# Comparing minibinder mutations against a HigA family antidote protein

Target, a bacterial addiction module antidote protein of the HigA family: MQMNNPAHPGRIVRQECLDAFGLSVAEAAKALGVTRQALNNVVSGRSAITPEMAVRLSKAVGNDPDFWLRLQRQYDLAQVLKNASRIKVARLKRPVRDSEVAR

Starting minibinder, 91 residues: SAIEALAAVLKKHPDDLTDEFVRALRKQVRKLRKGGLSEEEREEVWEKAMKAYDKEFWANEKKKGTKAGKKTRKILIRIWFLIAQIARGPQ

Computed backbone of the complex, before any changes:
């Protein structure tokens, strides 16, 4: 099921993975084994949760990596769908060839 | 458990959330607590909870700049985290 307006995963990370543990971005980045800038980009919503970050969050905070990636997928697809009418792509057609009807 | 944590959040914050939303989620929590749900019934519970959450979160984003809206947003983010964990089912 696709949500219409999911929260940005970065808000969840900030609240549930940093604030809930009493960690600054710098402290959490050290614990996750990433740079402070990389984590700040995720929690601010500038960067997606990558598969590697999902594994790091899973080990540090819990849930499996697929859980974190599904939060990101829900958000990303929702943003694109808001303007889906502006994406103009025609349905491809399978050609009918004489070789398919010969016998 | 994520189910009991969700119940506790709903009990603590009835005035920070709409009555419609709290009623909808409490109904789903009660079904989950009773147990005996088929996989189809659990999926329906999850879909109803997600649909209710989506409506409530979006409504609150219209007032996110206010003190009340900021407080409610934090509560909703916690609820979403718990719903997402419940949706994975028991491990």
């Amino acid at each position: 099921m696709q949500m219409n307006n999911p929260a940005h995963p970065g808000r969840i990370v900030r609240q549930e993975c940093l604030d809930a543990f009493g960690l600054s971005v710098a402290e959490a980045a050290k614990a996750l084994g990433v740079t402070r800038q990389a984590l700040n980009n995720v929690v601010s919503g500038r960067s997606a949760i990558t598969p590697e970050m999902a594994v790091r969050l899973s080990k540090a905070v819990g849930n499996d990596p697929d859980f974190w990636l599904r939060l990101q997928r829900q958000y990303d697809l929702a943003q694109v769908l808001k303007n889906a009418s502006r994406i103009k792509v025609a349905r491809l057609k399978r050609p009918v060839r004489d070789s398919e009807v010969a016998r | 458990s994520a189910i009991e944590a969700l119940a506790a959040v709903l009990k603590k914050h009835p005035d920070d959330l709409t009555d419609e939303f709290v009623r909808a989620l409490r109904k789903q929590v009660r079904k989950l607590r009773k147990g005996g749900l088929s996989e189809e019934e659990r999926e329906e519970v999850w879909e109803k909870a997600m649909k209710a959450y989506d409506k409530e979160f979006w409504a609150n984003e219209k007032k996110k700049g206010t003190k009340a809206g900021k407080k409610t947003r934090k509560i909703l983010i916690r609820i979403w985290f718990l719903i997402a964990q419940i949706a994975r089912g028991p491990q």

The site includes the target's N-terminal loop (M1 to A7), a helical stretch carrying R11, I12, Q15 and E16, and a patch around F67. Binder helix 3 lies along the loop, while helix 4 reaches all three regions. All structures here are computed, so read every binding effect as a prediction rather than a measurement.

Each design is made from, and compared with, the reference: the best design so far, initially the starting minibinder.

## D54I

Problem: Is the D54I design predicted to bind the target more tightly than the reference?

Solution: No; predicted binding is far weaker. Binder D54, on helix 3, hydrogen-bonds to target N4 and the backbone of N4 and N5. Isoleucine's side chain cannot do this, a likely cause, although the mutant cannot be placed reliably on the target.

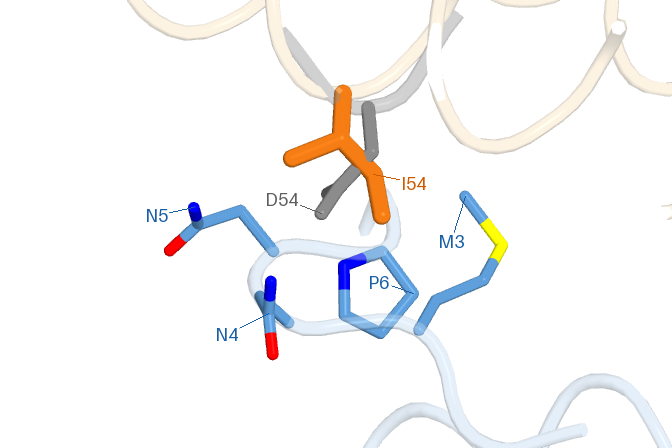
D54I laid onto the reference pose near target N4 and N5, with the old side chain gray, the new one orange and target residues blue. The close-ups each come from a single predicted structure, whose polar contacts are dashed; the discussion ignores those that don't recur across predictions.

## R88W

Problem: Tighter or looser predicted binding after R88W?

Solution: Much tighter. On binder helix 4, R88 forms a salt bridge with target D64 and touches F67, but sits near the like-charged R70. Tryptophan rests against target F67, R70, L71 and Q74. Broader packing and relief of repulsion probably outweigh the lost bridge. This design becomes the reference.

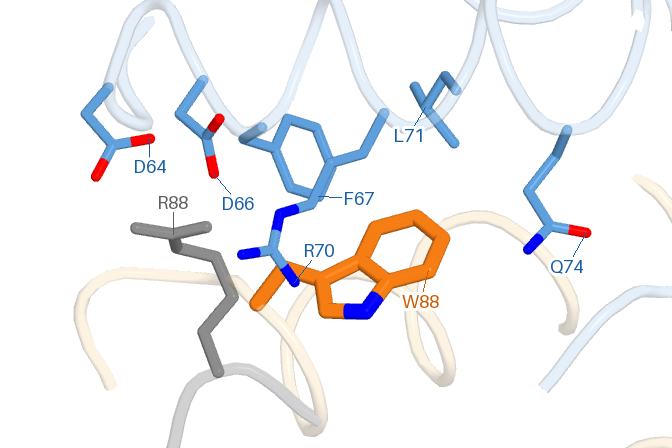
R88W among target D64, F67, R70, L71 and Q74.

## M50L + F57R

Problem: I need predicted binding at least as good as the reference's. Does M50L + F57R clear that bar?

Solution: Yes, it roughly matches it. On helix 3, leucine keeps methionine's contact with target M1 but loses M3. Arginine replaces phenylalanine's packing against target N5 with a hydrogen bond to its backbone. These changes may offset each other, and neither is kept.

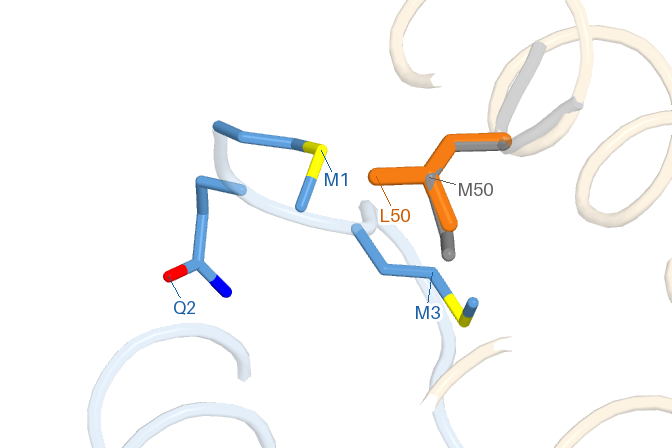
M50L beside target M1, Q2 and M3.

## R73E

Problem: Is the R73E design expected to bind more tightly than the reference?

Solution: No, predicted binding is essentially unchanged. Reversing this helix 4 charge turns an unfavorable pairing with target R11 into a salt bridge. Meanwhile, helix 3 gains and loses contacts along target M1 to M3, perhaps cancelling the benefit. The reference stands.

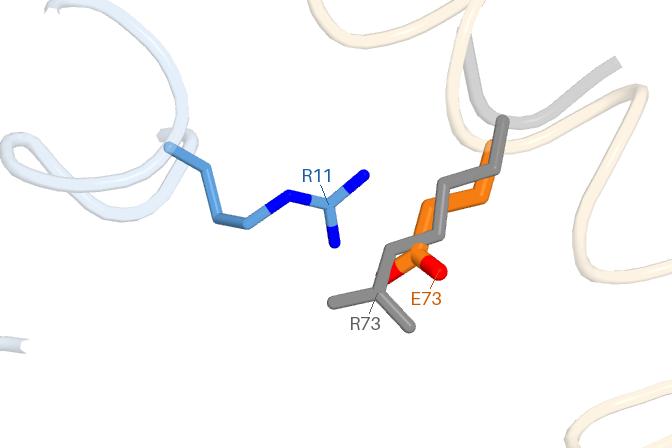
R73E facing target R11.

## G89F

Problem: Tighter or looser modelled binding after G89F?

Solution: Looser. Binder G89, in the loop after helix 4, only grazes target N63 and F67. Phenylalanine packs against F67, but binder P90 loses contact with target N63. The loop may need glycine's small size or flexibility, and G89 stays.

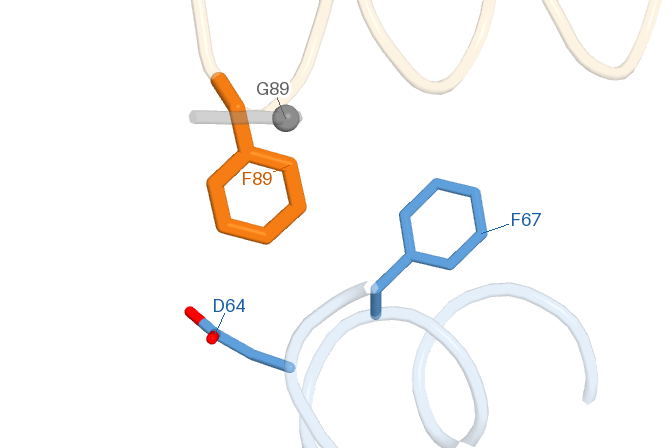
G89F near target D64 and F67, with the reference binder laid onto the new pose.

## E47K + F81L

Problem: Does E47K + F81L at least equal the reference in predicted binding?

Solution: Yes, it comes out about level. Binder E47 touches target M1, whereas lysine finds no lasting partner. On helix 4, leucine retains phenylalanine's contacts with target E16 and F67 but loses I12 and W68. New contacts from binder E43 and W46 to the target's N-terminus may compensate. Neither mutation is carried forward.

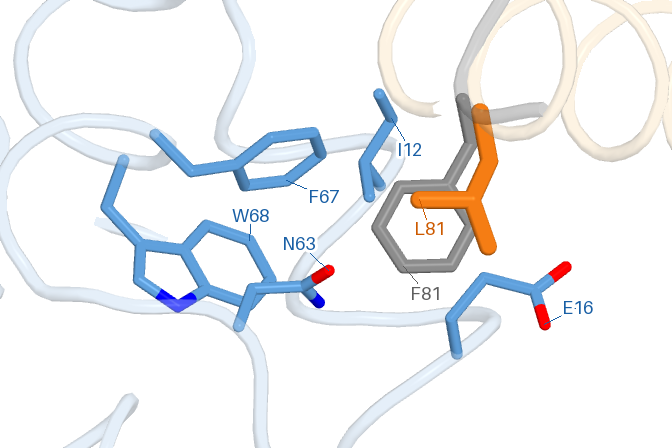
F81L among target I12, E16, F67 and W68.

## W80Q

Problem: Is the W80Q design predicted to hold the target more tightly than the reference?

Solution: Yes, predicted binding is tighter. From helix 4, tryptophan spans target M3, P6, A7, I12, L71 and Q74. Glutamine keeps M3 and P6 and hydrogen-bonds to the backbone of target N5 and A7. Binder Q85 also gains a hydrogen bond to target N63. Loops often leave backbone groups unpaired, so an amide may suit this spot better than a bulky ring. The reference now carries W80Q + R88W.

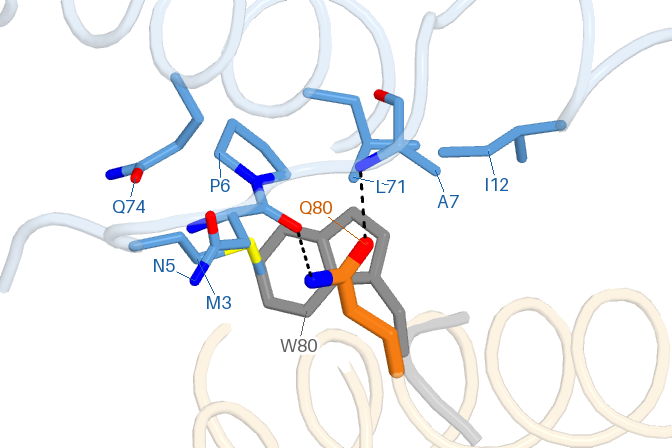
W80Q beside target M3, N5, P6 and A7.

## D54N + W58D

Problem: Tighter or looser predicted binding after D54N + W58D?

Solution: Looser. Binder D54 hydrogen-bonds to target N4 and N5, while asparagine bonds only to the N4 backbone. One helical turn along, aspartate gives up most of tryptophan's contact with target N5. Either loss could be responsible, and both mutations are dropped.

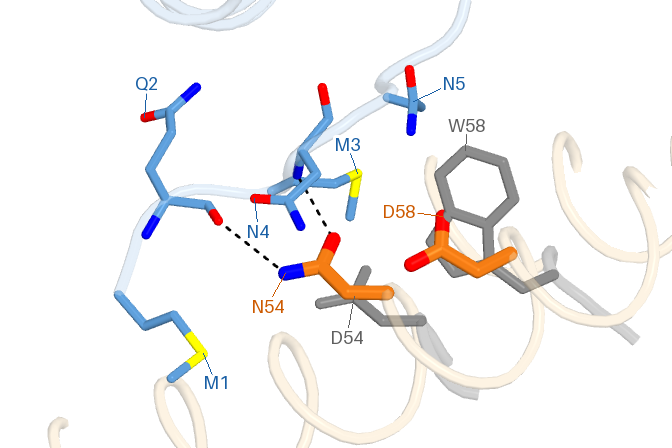
D54N + W58D along target M3, N4 and N5.

## R73N + R78M

Problem: I need a design predicted to be no weaker than the reference. Does R73N + R78M qualify?

Solution: No, it falls far short. Asparagine removes a positive charge near target R11 but hardly reaches that residue. Methionine touches target E16 without the salt bridge that binder R78 supplies. Losing that bridge is a plausible cause, although binder R26 forms a substitute and neither mutation is tested alone. The reference stands.

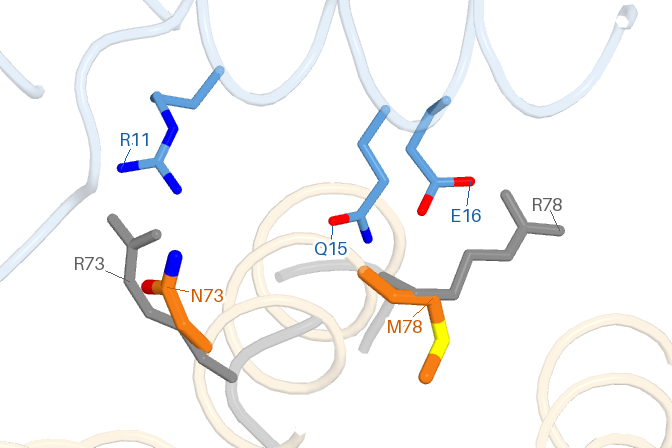
R73N + R78M opposite target R11, Q15 and E16.

## Q80M + W88Y

Problem: Does Q80M + W88Y give tighter computed binding than the reference?

Solution: No; computed binding is far weaker. Methionine contacts target I12 and L71, abandoning glutamine's hydrogen bonds to the loop backbone. Tyrosine keeps target F67 and hydrogen-bonds to R70, but loses tryptophan's reach to M3, L71 and Q74. The pose also shifts, making the two effects hard to separate. Neither is kept.

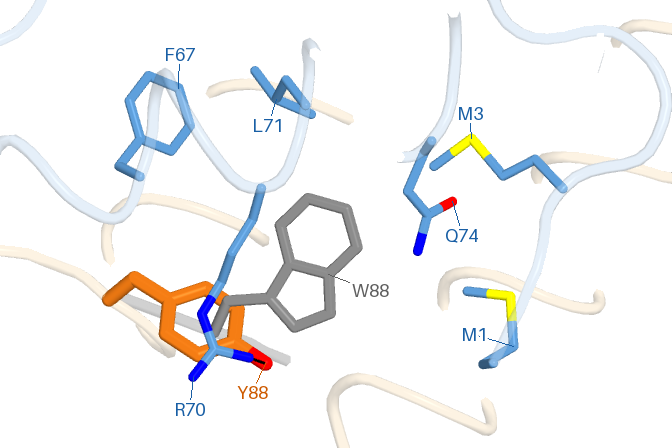
W88Y among target M3, F67, R70, L71 and Q74.

## D54Y + K74Q

Problem: Is binding expected to be tighter or looser after D54Y + K74Q?

Solution: Much looser. Tyrosine lies against target N4 and N5 without aspartate's hydrogen bonds. Binder position 74 bonds to target Q15 through its own backbone, whether it holds lysine or glutamine. D54Y therefore seems the likelier cause. The reference is unchanged.

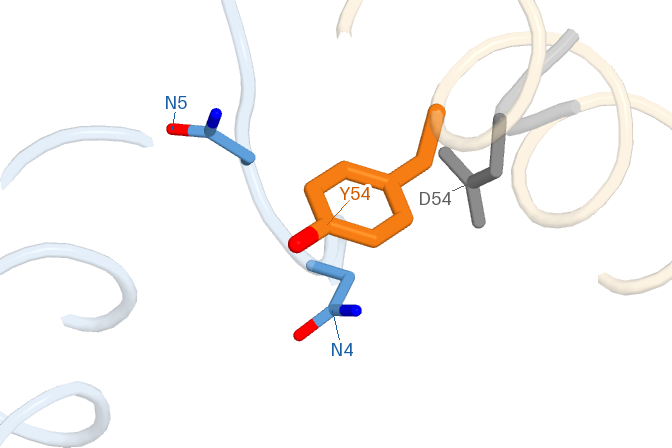
D54Y beside target N4 and N5.

## R78H + F81R

Problem: Does R78H + F81R reach the reference's predicted binding strength?

Solution: No, it misses by a wide margin. Histidine exchanges the salt bridge to target E16 for a hydrogen bond and packing. Arginine at binder position 81 bonds to target N63 but loses phenylalanine's contacts with F67, W68 and L71. Weaker charge pairing and a charge beside a hydrophobic patch may both contribute. Both mutations are dropped.

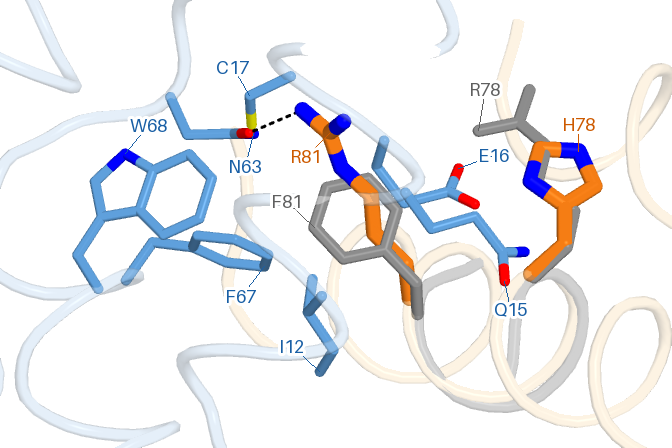
R78H + F81R near target I12, E16, N63, F67 and W68.

## D54A + F57M

Problem: Is the D54A + F57M design predicted to bind more tightly than the reference?

Solution: No; predicted binding is much weaker. Alanine touches target N4 but lacks aspartate's hydrogen bonds. Methionine preserves phenylalanine's contact with target N5, though binder W58 loses its own. The pattern again suggests position 54, without isolating it. The reference stands.

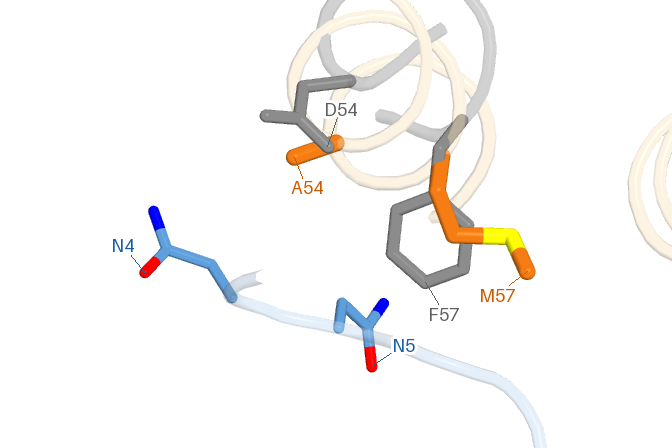
D54A + F57M along target N4 and N5.

## W46L

Problem: Tighter or looser modelled binding after W46L?

Solution: Looser. Binder W46, on helix 3, covers target M1 and M3, while leucine reaches only M1. Binder M50 picks up target M1, but binder W88 loses target F67 and L71. In these surroundings, the smaller side chain seems to unsettle packing beyond its own position. The reference is unchanged.

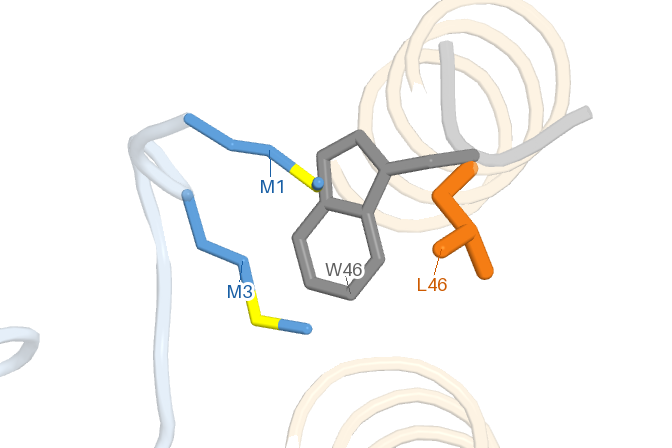
W46L beside target M1 and M3.

## Y53I + Q85M

Problem: I need predicted affinity at least equal to the reference's. Does Y53I + Q85M deliver it?

Solution: No, it falls short. Binder position 53 only brushes the target loop with either side chain. On helix 4, methionine touches target N63 and F67 but loses glutamine's hydrogen bond to N63. That loss may matter, as may rearranged bonds around target N5. Neither mutation is kept.

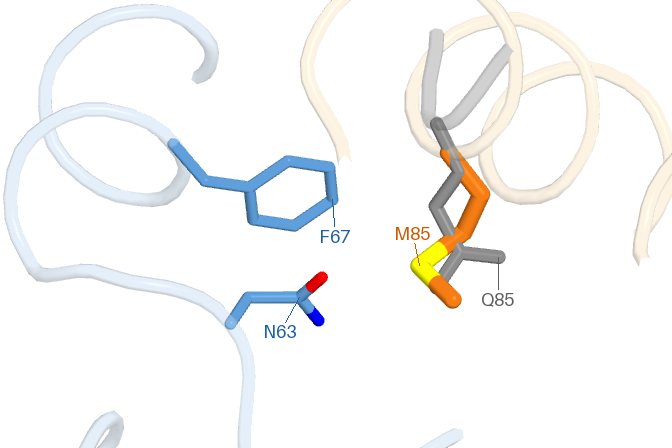
Q85M near target N63 and F67.

## K74L + Q80V

Problem: Is K74L + Q80V expected to bind more tightly than the reference?

Solution: No; expected binding is far weaker. Leucine retains lysine's backbone hydrogen bond to target Q15 and adds packing there. Valine scarcely reaches target A7, losing glutamine's loop hydrogen bonds and its contacts with target M3 and P6. Q80V is thus the more probable cause. The reference stands.

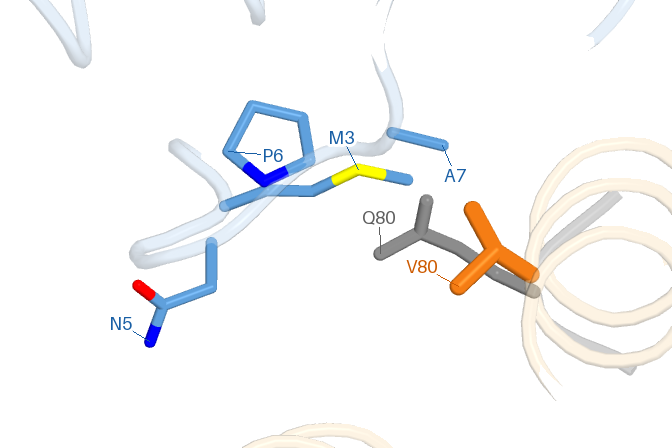
Q80V facing target M3, N5, P6 and A7.

## W46L + M50A

Problem: Tighter or looser predicted binding after W46L + M50A?

Solution: Tighter. Leucine again keeps target M1 and loses M3, but alanine touches both, where methionine touches only M3. Binder E47 gains hydrogen bonds to the backbone of target M1 and Q2, and binder Y53 meets target M3. Since W46L alone weakens predicted binding, M50A makes the difference in this pairing, perhaps by letting the target's N-terminus settle closer to helix 3. Its effect without W46L is unknown. This design becomes the reference.

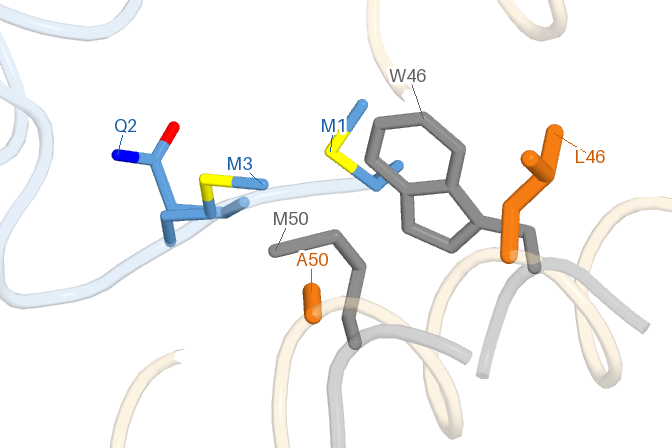
W46L + M50A along target M1, Q2 and M3.

## W46L + M50A + W80Q + R88W

The highest-ranked design carries these mutations. Its interface is modelled with confidence, and it is predicted to bind far better than the starting minibinder.

Final sequence: SAIEALAAVLKKHPDDLTDEFVRALRKQVRKLRKGGLSEEEREEVLEKAAKAYDKEFWANEKKKGTKAGKKTRKILIRIQFLIAQIAWGPQ

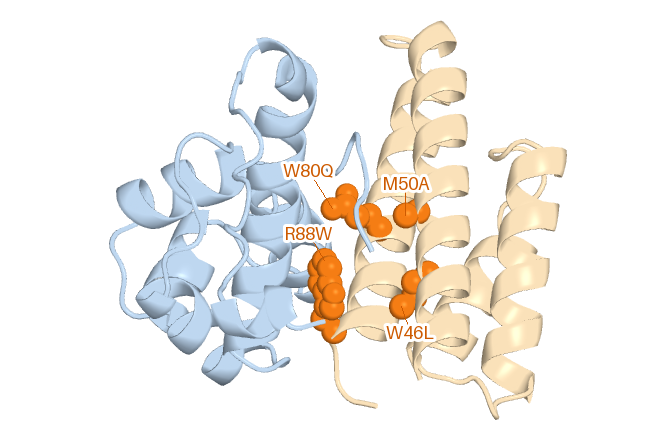
The final complex, with the target pale blue, the binder pale orange and the side chains changed by W46L + M50A + W80Q + R88W as orange spheres.

Along the target's N-terminal loop, the predictions favor hydrogen-bonding partners: aspartate at binder position 54 and glutamine at 80. They also favor a small alanine at 50 paired with leucine at 46. Against target R70, L71 and Q74, they prefer a broad tryptophan ring at binder position 88. Paired mutations suggest, less firmly, keeping arginine at 78 for target E16, a hydrophobic side chain at 81 for target F67, and glutamine at 85 for target N63.

On the binder, the predictions argue against replacing D54, putting hydrophobic side chains at 80, adding a bulky ring at 89, or making W46L on its own.